Interviewer: What surface of the target does the binder cover?

Designer: A mostly helical face of a DUF2521 domain-containing protein from Bacillaceae, where acidic side chains lie beside aromatic and aliphatic ones. Every structure and outcome here is computed rather than measured.

Interviewer: The target's sequence is: MAVITSLAEKRQEKQLRYERKMLRELSLEKLRAKVLEHFVPFYHTYRIFPSVVEEGCIDLAIEAYLLGAHYSRFGYYGEPADSVRRRCVQEEKYLVDTLFDFLCFWGNIDDDLLSQSLYYACEQYIGGWWTEGFERGKKRRRLKLH

The starting minibinder is: MPNLEILIYMIRKKVKPENVIRDAGGKIKDDEELERKLEELSKLAEETIEKLEKAKSQEELEKLYKEFMEKYRKIVNS

Folding the sequences together gives this model.
């Protein structure tokens, strides 16, 4: 058992507990369904859509979900979702760019139009998970009143 | 080059507690089991990253990443 000896260590433990609670209600079935929904149009670009690629999409979905959940504290205090999303635009863009580059690594994308379409799919996928985390986090904070 | 850096980033994300807990599907029984798996996965990640940094082709990078994922799953599900 680790002894918590600093304020920074206590804040990190609280954040980890919050993230675990947020993740408990996130089903693997829904995670896989969203991969299919956004990326099935690109399956022909891969010889087989490997499980390693699906898992990468899921890992980045979880990051986006937790990012939205983290920022939900502003939505609880009344700030509109669009305004809150502007506060983390660089963090969200990093996730989009990382997912895009990962998919290009496995897919050998050489066509500019296909590349633009894939980037848009990445934006929609990441943005959707951010919103889900934001709304679920806002609901959870409301239920914990005070 | 993003290829090496992307794979390293994804590997480091994969071994974080939140992903390991999710991938285990509720099968991790207590904190001691989780800590043992996280330590073993951390060692696997660093070993894989060292090999990735020495890789000389995209095919070698793909092979190493796939091997990481296979070993990752064995540890998570053990």
């Amino acid at each position: 058992m680790a002894v918590i000896t600093s304020l920074a260590e206590k804040r990190q433990e609280k954040q980890l507990r919050y993230e675990r609670k947020m993740l408990r209600e996130l089903s693997l079935e829904k995670l896989r369904a969203k991969v299919l929904e956004h990326f099935v149009p690109f399956y022909h670009t891969y010889r087989i859509f490997p499980s390693v690629v699906e898992e990468g999409c899921i890992d980045l979905a979880i990051e986006a979900y937790l990012l939205g959940a983290h920022y939900s504290r502003f939505g609880y205090y009344g700030e509109p979702a669009d305004s809150v999303r502007r506060r983390c635009v660089q963090e969200e863009k990093y996730l989009v760019d990382t997912l895009f580059d990962f998919l290009c690594f496995w897919g050998n994308i050489d066509d500019d139009l296909l590349s633009q379409s894939l980037y848009y799919a990445c934006e929609q996928y990441i943005g959707g998970w951010w919103t889900e985390g934001f709304e679920r986090g806002k609901k959870r904070r409301r239920l914990k009143l005070h | 080059m993003p290829n090496l850096e992307i794979l390293i980033y994804m590997i480091r994300k994969k071994v974080k507690p939140e992903n390991v807990i999710r991938d285990a599907g509720g099968k991790i029984k207590d904190d001691e089991e989780l800590e043992r798996k996280l330590e073993e996965l951390s060692k696997l990640a660093e070993e894989t990253i060292e090999k990735l940094e020495k890789a000389k082709s995209q095919e070698e990078l793909e092979k190493l990443y796939k091997e990481f994922m296979e070993k990752y799953r064995k540890i998570v599900n053990s």

The first step is K14N+Q58V. Binder Lys14 forms salt bridges with target Glu55 and Asp59, while binder Gln58 rests on target Phe105 and hydrogen-bonds to its backbone. Is binding predicted to be tighter or looser?

Designer: Far looser, so the starting design stays. The variant cannot be placed reliably on the target. Losing the salt bridges or the hydrogen bond could be responsible.

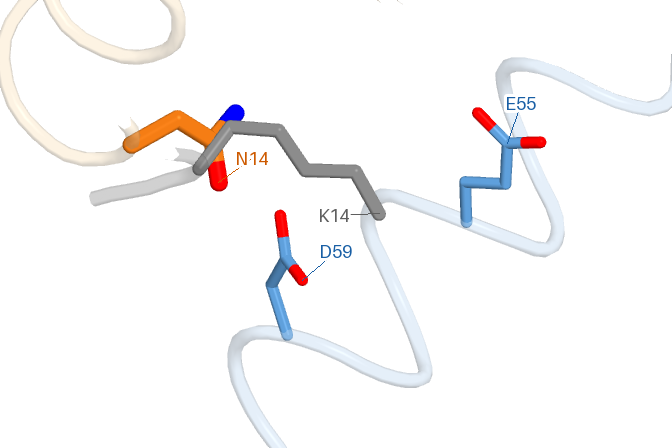
K14N near target Glu55 and Asp59, with the old side chain gray, the new one orange and target residues blue. Only one of the repeated predictions is pictured each time, with dashes for its possible hydrogen bonds; the description keeps to bonds found in a majority of the models.

Interviewer: Binder Lys13 pairs with target Glu63, and binder Tyr65 lies against target Val52, Phe102 and Trp106. Does K13E+Y65L disrupt association?

Designer: Yes, predicted association is severely disrupted, and neither edit is kept. No dependable arrangement emerges. Glutamate may repel the target's acid, and leucine may fill the aromatic patch poorly.

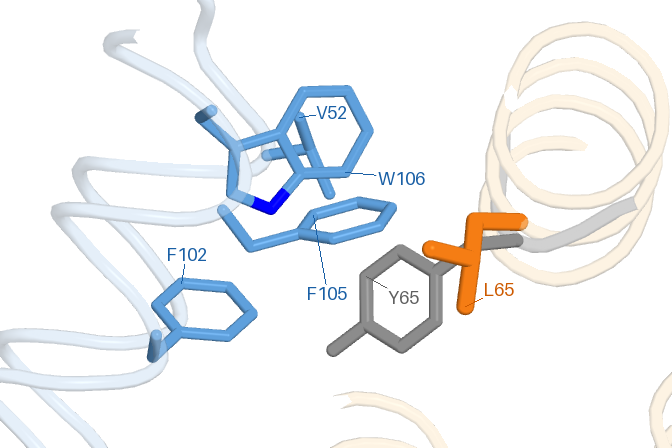
Y65L, overlaid on the earlier design's pose, with target Val52, Phe102, Phe105 and Trp106.

Interviewer: I6Y+K14Y+L61F replaces the binder's salt-bridging Lys14, its Ile6, which touches target Asp101 and Phe102, and its Leu61, which touches target Phe105. Should I prioritize it?

Designer: No, set it aside; predicted binding falls sharply. Its contacts are uncertain, but three new rings could crowd the interface, and a positive charge is lost.

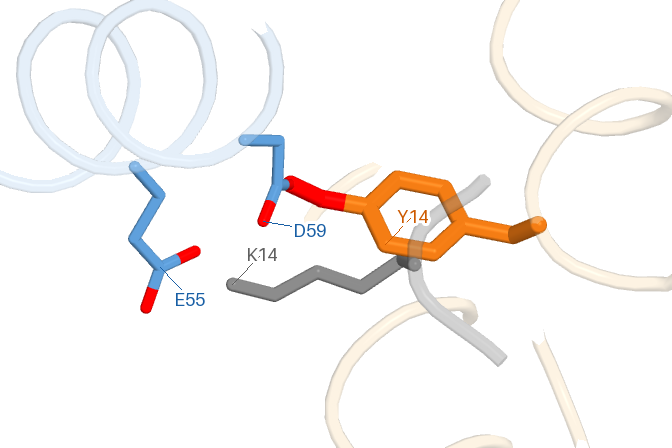
K14Y beside target Glu55 and Asp59.

Interviewer: True or false: I6V, shortening that isoleucine next to target Asp101 and Phe102, strengthens binding.

Designer: True, predicted binding improves, and I6V is carried forward. Valine keeps both contacts and adds target Thr98. The smaller branched side chain may let the binder's first helix sit closer.

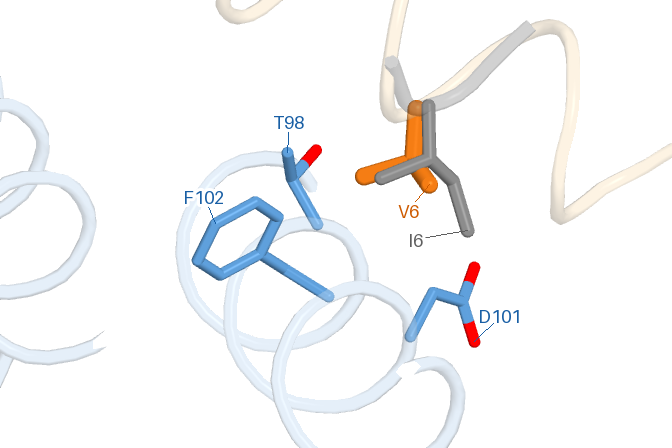
I6V among target Thr98, Asp101 and Phe102.

Interviewer: Binder Met10 lies across target Gly56, Leu60 and Phe102, and binder Gln58 holds target Phe105. Does M10R+Q58N enhance binding?

Designer: No, it greatly reduces predicted binding and is dropped. Without a trustworthy structure, I can only infer that arginine's charge suits the nonpolar site badly, or that asparagine is too short to reach the target's backbone.

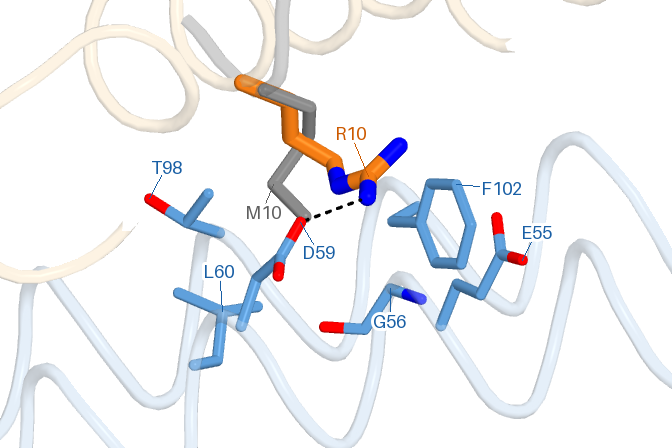
M10R with target Gly56, Asp59, Leu60 and Phe102.

Interviewer: Binder Met69, on the fourth helix, touches target Val52 and Glu55. Does M69H bind more tightly or more loosely than the best design so far?

Designer: More loosely in the prediction, so methionine stays. Histidine still touches target Val52 and hydrogen-bonds to target Glu55 instead of packing against it. Those contacts don't clearly explain the decline.

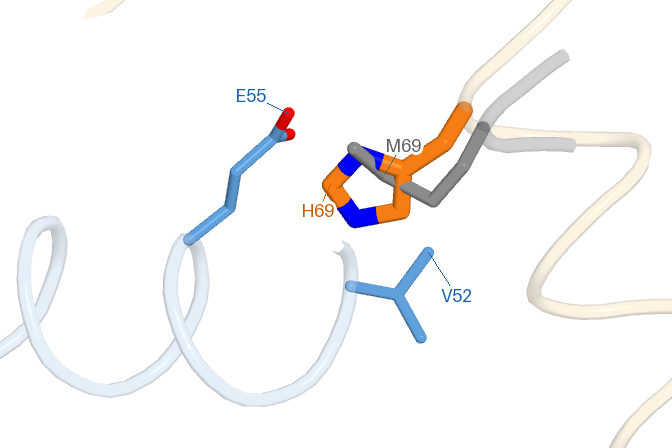
M69H beside target Val52 and Glu55.

Interviewer: Binder Asn3 leans on target Phe105. Does N3Q disrupt association?

Designer: No, modelled association is essentially unaffected, and the edit isn't adopted. Glutamine meets the same ring, so its extra length apparently adds little.

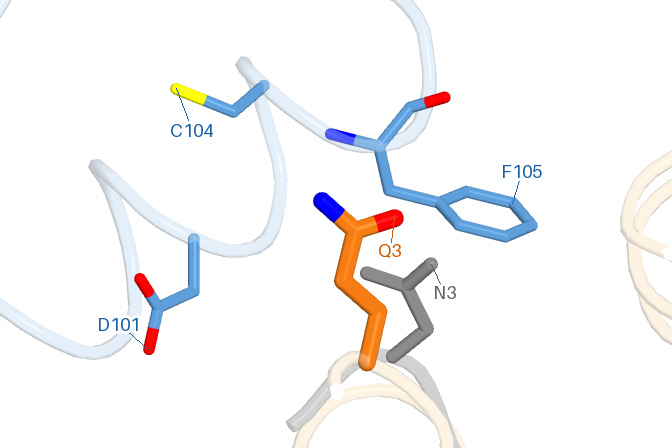
N3Q near target Asp101, Cys104 and Phe105.

Interviewer: Binder Tyr9 contacts target Tyr94 and Thr98, and binder Arg73 makes a salt bridge with target Glu55. Should Y9L+R73T be a priority?

Designer: Not particularly; expected binding is about the same, so the I6V design stands. Leucine retains only target Thr98, and threonine has no lasting partner. That suggests neither lost contact is essential.

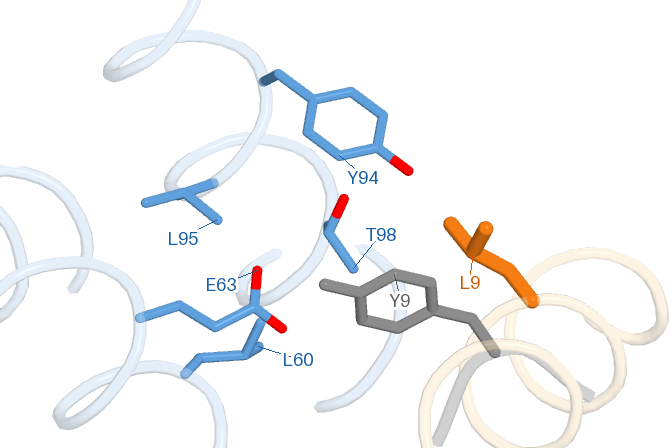
Y9L with target Tyr94, Leu95 and Thr98.

Interviewer: The next step changes binder Met10, on target Gly56, Leu60 and Phe102, and binder Lys13, paired with target Glu63. True or false: M10S+K13R strengthens binding.

Designer: False; predicted binding gets much weaker, and both edits are discarded. Arginine preserves the salt bridge, but serine only grazes target Phe102, and binder Leu7 loses its contact with that ring. Lost nonpolar packing is the likelier cause, though the edits aren't separated.

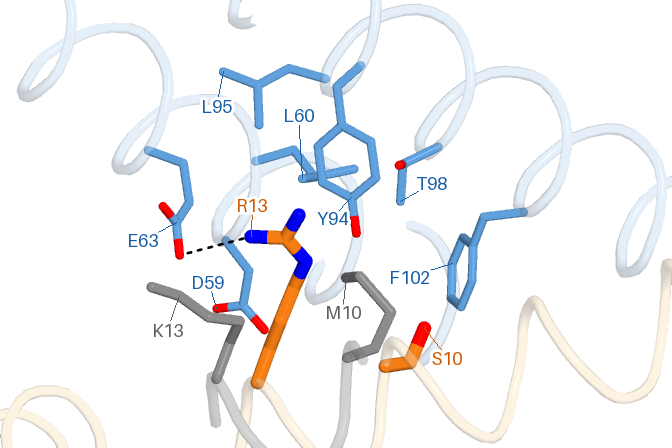
M10S+K13R with target Leu60, Glu63 and Phe102.

Interviewer: Binder Pro2, in a loop, has no consistent target contact, while binder Arg73 pairs with target Glu55. Does P2K+R73H enhance binding?

Designer: Yes, it enhances predicted binding, and both edits join I6V. Lysine reaches target Asp101 and forms a salt bridge, while histidine rests against target Glu55 and hydrogen-bonds to it. Engaging another acid while keeping hold of the first may help, but neither edit can take the credit alone.

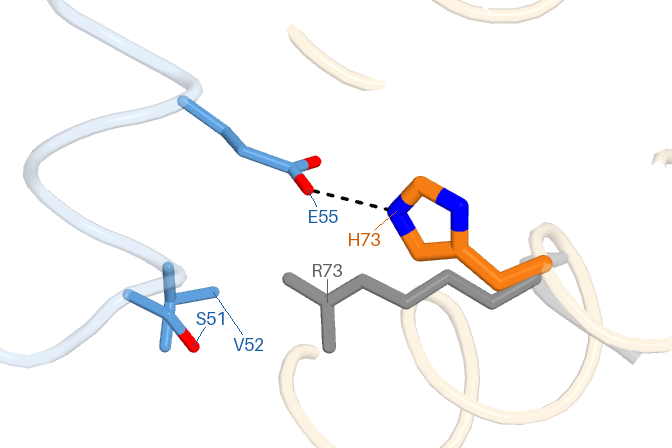
R73H near target Ser51, Val52 and Glu55.

Interviewer: Now Y9R+Q58K+M69H. Binder Tyr9 touches target Tyr94 and Thr98, binder Gln58 hydrogen-bonds to the target's Asn108 and Phe105 backbone, and binder Met69 touches target Val52 and Glu55. Tighter or looser?

Designer: Tighter than the best design so far, by prediction, and all three are kept. Arginine retains both neighbours and adds a hydrogen bond to target Thr98. Lysine keeps the hold on target Phe105 but lets go of target Asn108. Histidine now both packs against and hydrogen-bonds to target Glu55. Elsewhere, binder Lys16 gains a salt bridge with target Glu63, though binder Lys2 stops packing against target Asp101.

Added positive charge plausibly suits this acidic face. Since M69H alone fares worse, it may depend on its surroundings or simply be carried by the other edits.

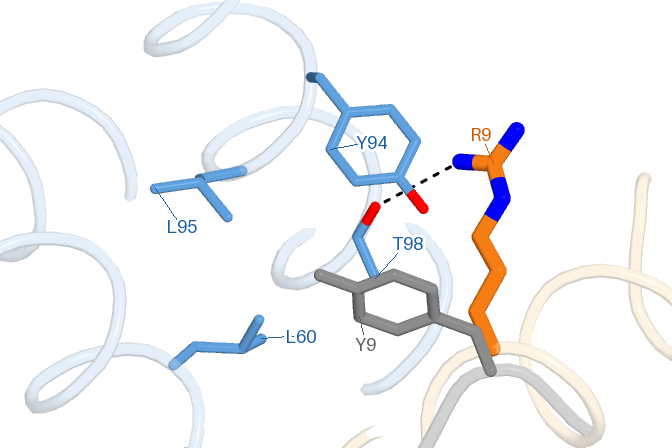
Y9R with target Leu60, Tyr94, Leu95 and Thr98.

Interviewer: Binder Asn3 still sits against target Phe105. Does N3D disrupt association?

Designer: No, computed association hardly changes, and asparagine stays. Aspartate touches the same ring, as glutamine does, so the position seems tolerant of different polar side chains.

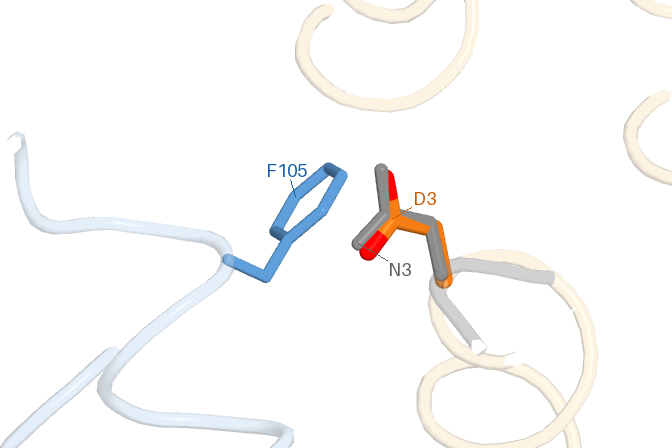
N3D beside target Phe105.

Interviewer: Binder Lys14 bridges target Glu55 and Asp59, and binder Lys66 lies on target Trp106. Should I prioritize K14A+K66S?

Designer: No, pass over it; predicted binding drops steeply. Neither short replacement holds a contact. The binder shifts, its Val6 leaving target Thr98 and Asp101 and its Leu7 moving from target Phe105 to Trp106. The lysines probably help fix the binder's position, though their shares are unknown.

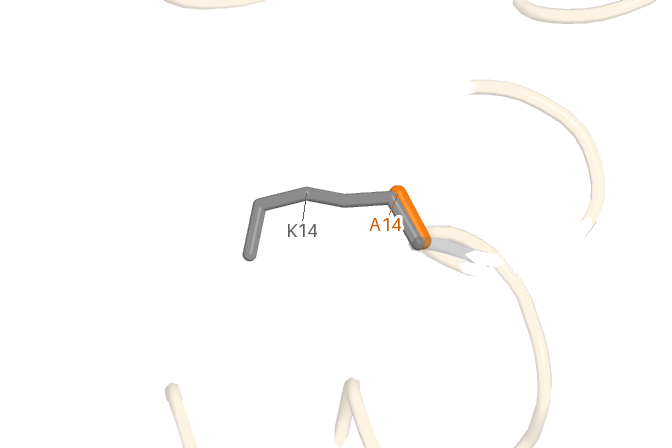
K14A, with the old binder overlaid on the new pose and no target residue close enough to draw.

Interviewer: Binder Lys13 touches target Leu60 and pairs with target Glu63. Binder Glu18 touches target Leu23 near the like-charged target Glu19, and binder Asp31 brushes target Arg20. True or false: K13V+E18P+D31V strengthens binding.

Designer: False; predicted binding is essentially unchanged, and none is adopted. Binder Val13 meets target Asp59, Leu60 and Glu63, binder Pro18 meets target Leu66, and binder Val31 skims target Leu16. New packing and reduced repulsion may offset the lost salt bridge, or that bridge may matter little.

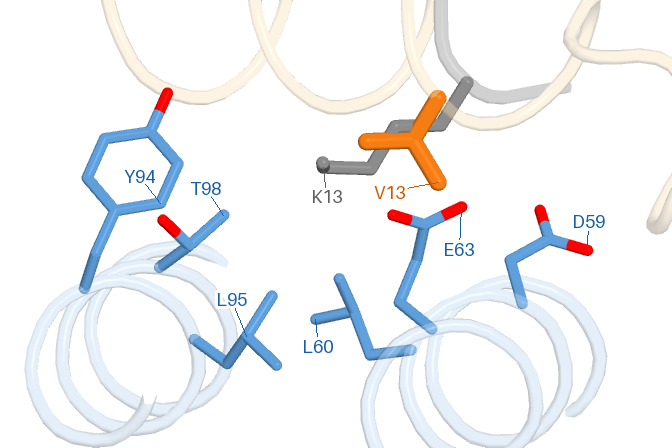
K13V near target Asp59, Leu60 and Glu63.

Interviewer: Binder Met10 spans target Gly56, Leu60 and Phe102, while binder Lys58 holds the ring and backbone of target Phe105. Does M10L+K58F enhance binding?

Designer: No, modelled binding is greatly reduced, so neither is retained. Leucine reaches only target Phe102, and phenylalanine lies on target Trp106, without the backbone hydrogen bond. The binder slides, and its Arg9 loses the hydrogen bond to target Thr98. Branched leucine may lack methionine's reach, but either edit could drive the shift.

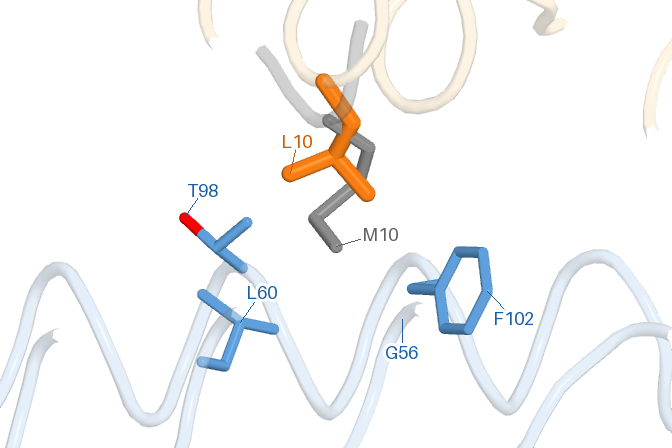
M10L among target Gly56, Leu60, Thr98 and Phe102.

Interviewer: Binder Arg22, on the second helix, lies along target Ile58 and Ile62, and binder Tyr65 contacts target Val52, Phe102 and Trp106. Does R22N+Y65F bind more tightly or more loosely?

Designer: Much more loosely, the prediction says, and the best design so far stands. The binder docks differently, with asparagine making no stable contact and phenylalanine against target Val52 and Glu55, away from the aromatic rings. Arginine's long chain, tyrosine's hydroxyl or both may support the earlier arrangement.

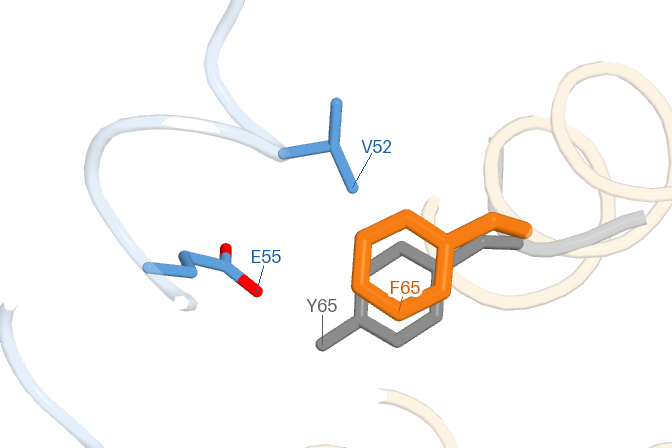
Y65F, with the old binder overlaid on the new pose, near target Val52 and Glu55.

Interviewer: Which design is best overall?

Designer: The one carrying P2K+I6V+Y9R+Q58K+M69H+R73H. It is predicted to bind far better than the start, with a confidently modelled interface. Its sequence is: MKNLEVLIRMIRKKVKPENVIRDAGGKIKDDEELERKLEELSKLAEETIEKLEKAKSKEELEKLYKEFHEKYHKIVNS

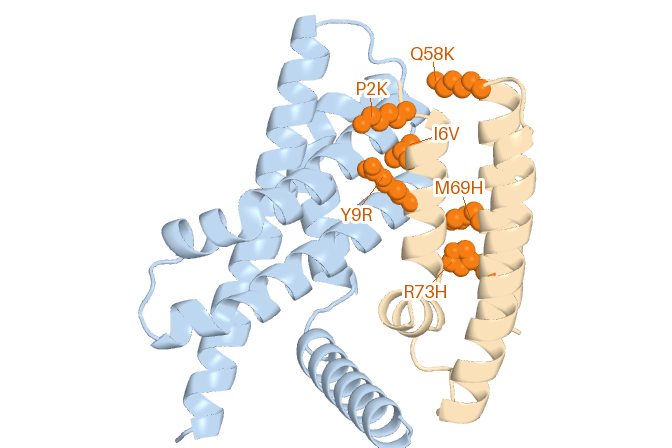
The whole final complex, with the target pale blue, the binder pale orange and side chains that differ from the start as orange spheres.

Interviewer: What does this target want from a binder?

Designer: The predictions favor an interface carried by the binder's first and fourth helices. For packing, they favor a small branched valine at binder position 6, a long, flexible methionine at 10 reaching target Gly56, Leu60 and Phe102, and tyrosine at 65 against the target's aromatic patch. Binder Leu7, Leu61, Glu62 and Lys66 help cover target Phe105 and Trp106, while binder Arg22 adds packing from the second helix.

Around the target's Glu55, Asp59 and Glu63, they favor positive charges and hydrogen-bond donors, notably binder Lys14. Long donors also suit binder position 58, facing the backbone of target Phe105, and position 9, facing target Thr98. Binder positions 3 and 73 look more forgiving.

They argue against replacing binder Met10, Lys14 or Tyr65, shortening position 58 or making it nonpolar, and putting an acid at 13. Each of those warnings comes from combined edits, so the blame on any one position remains an inference.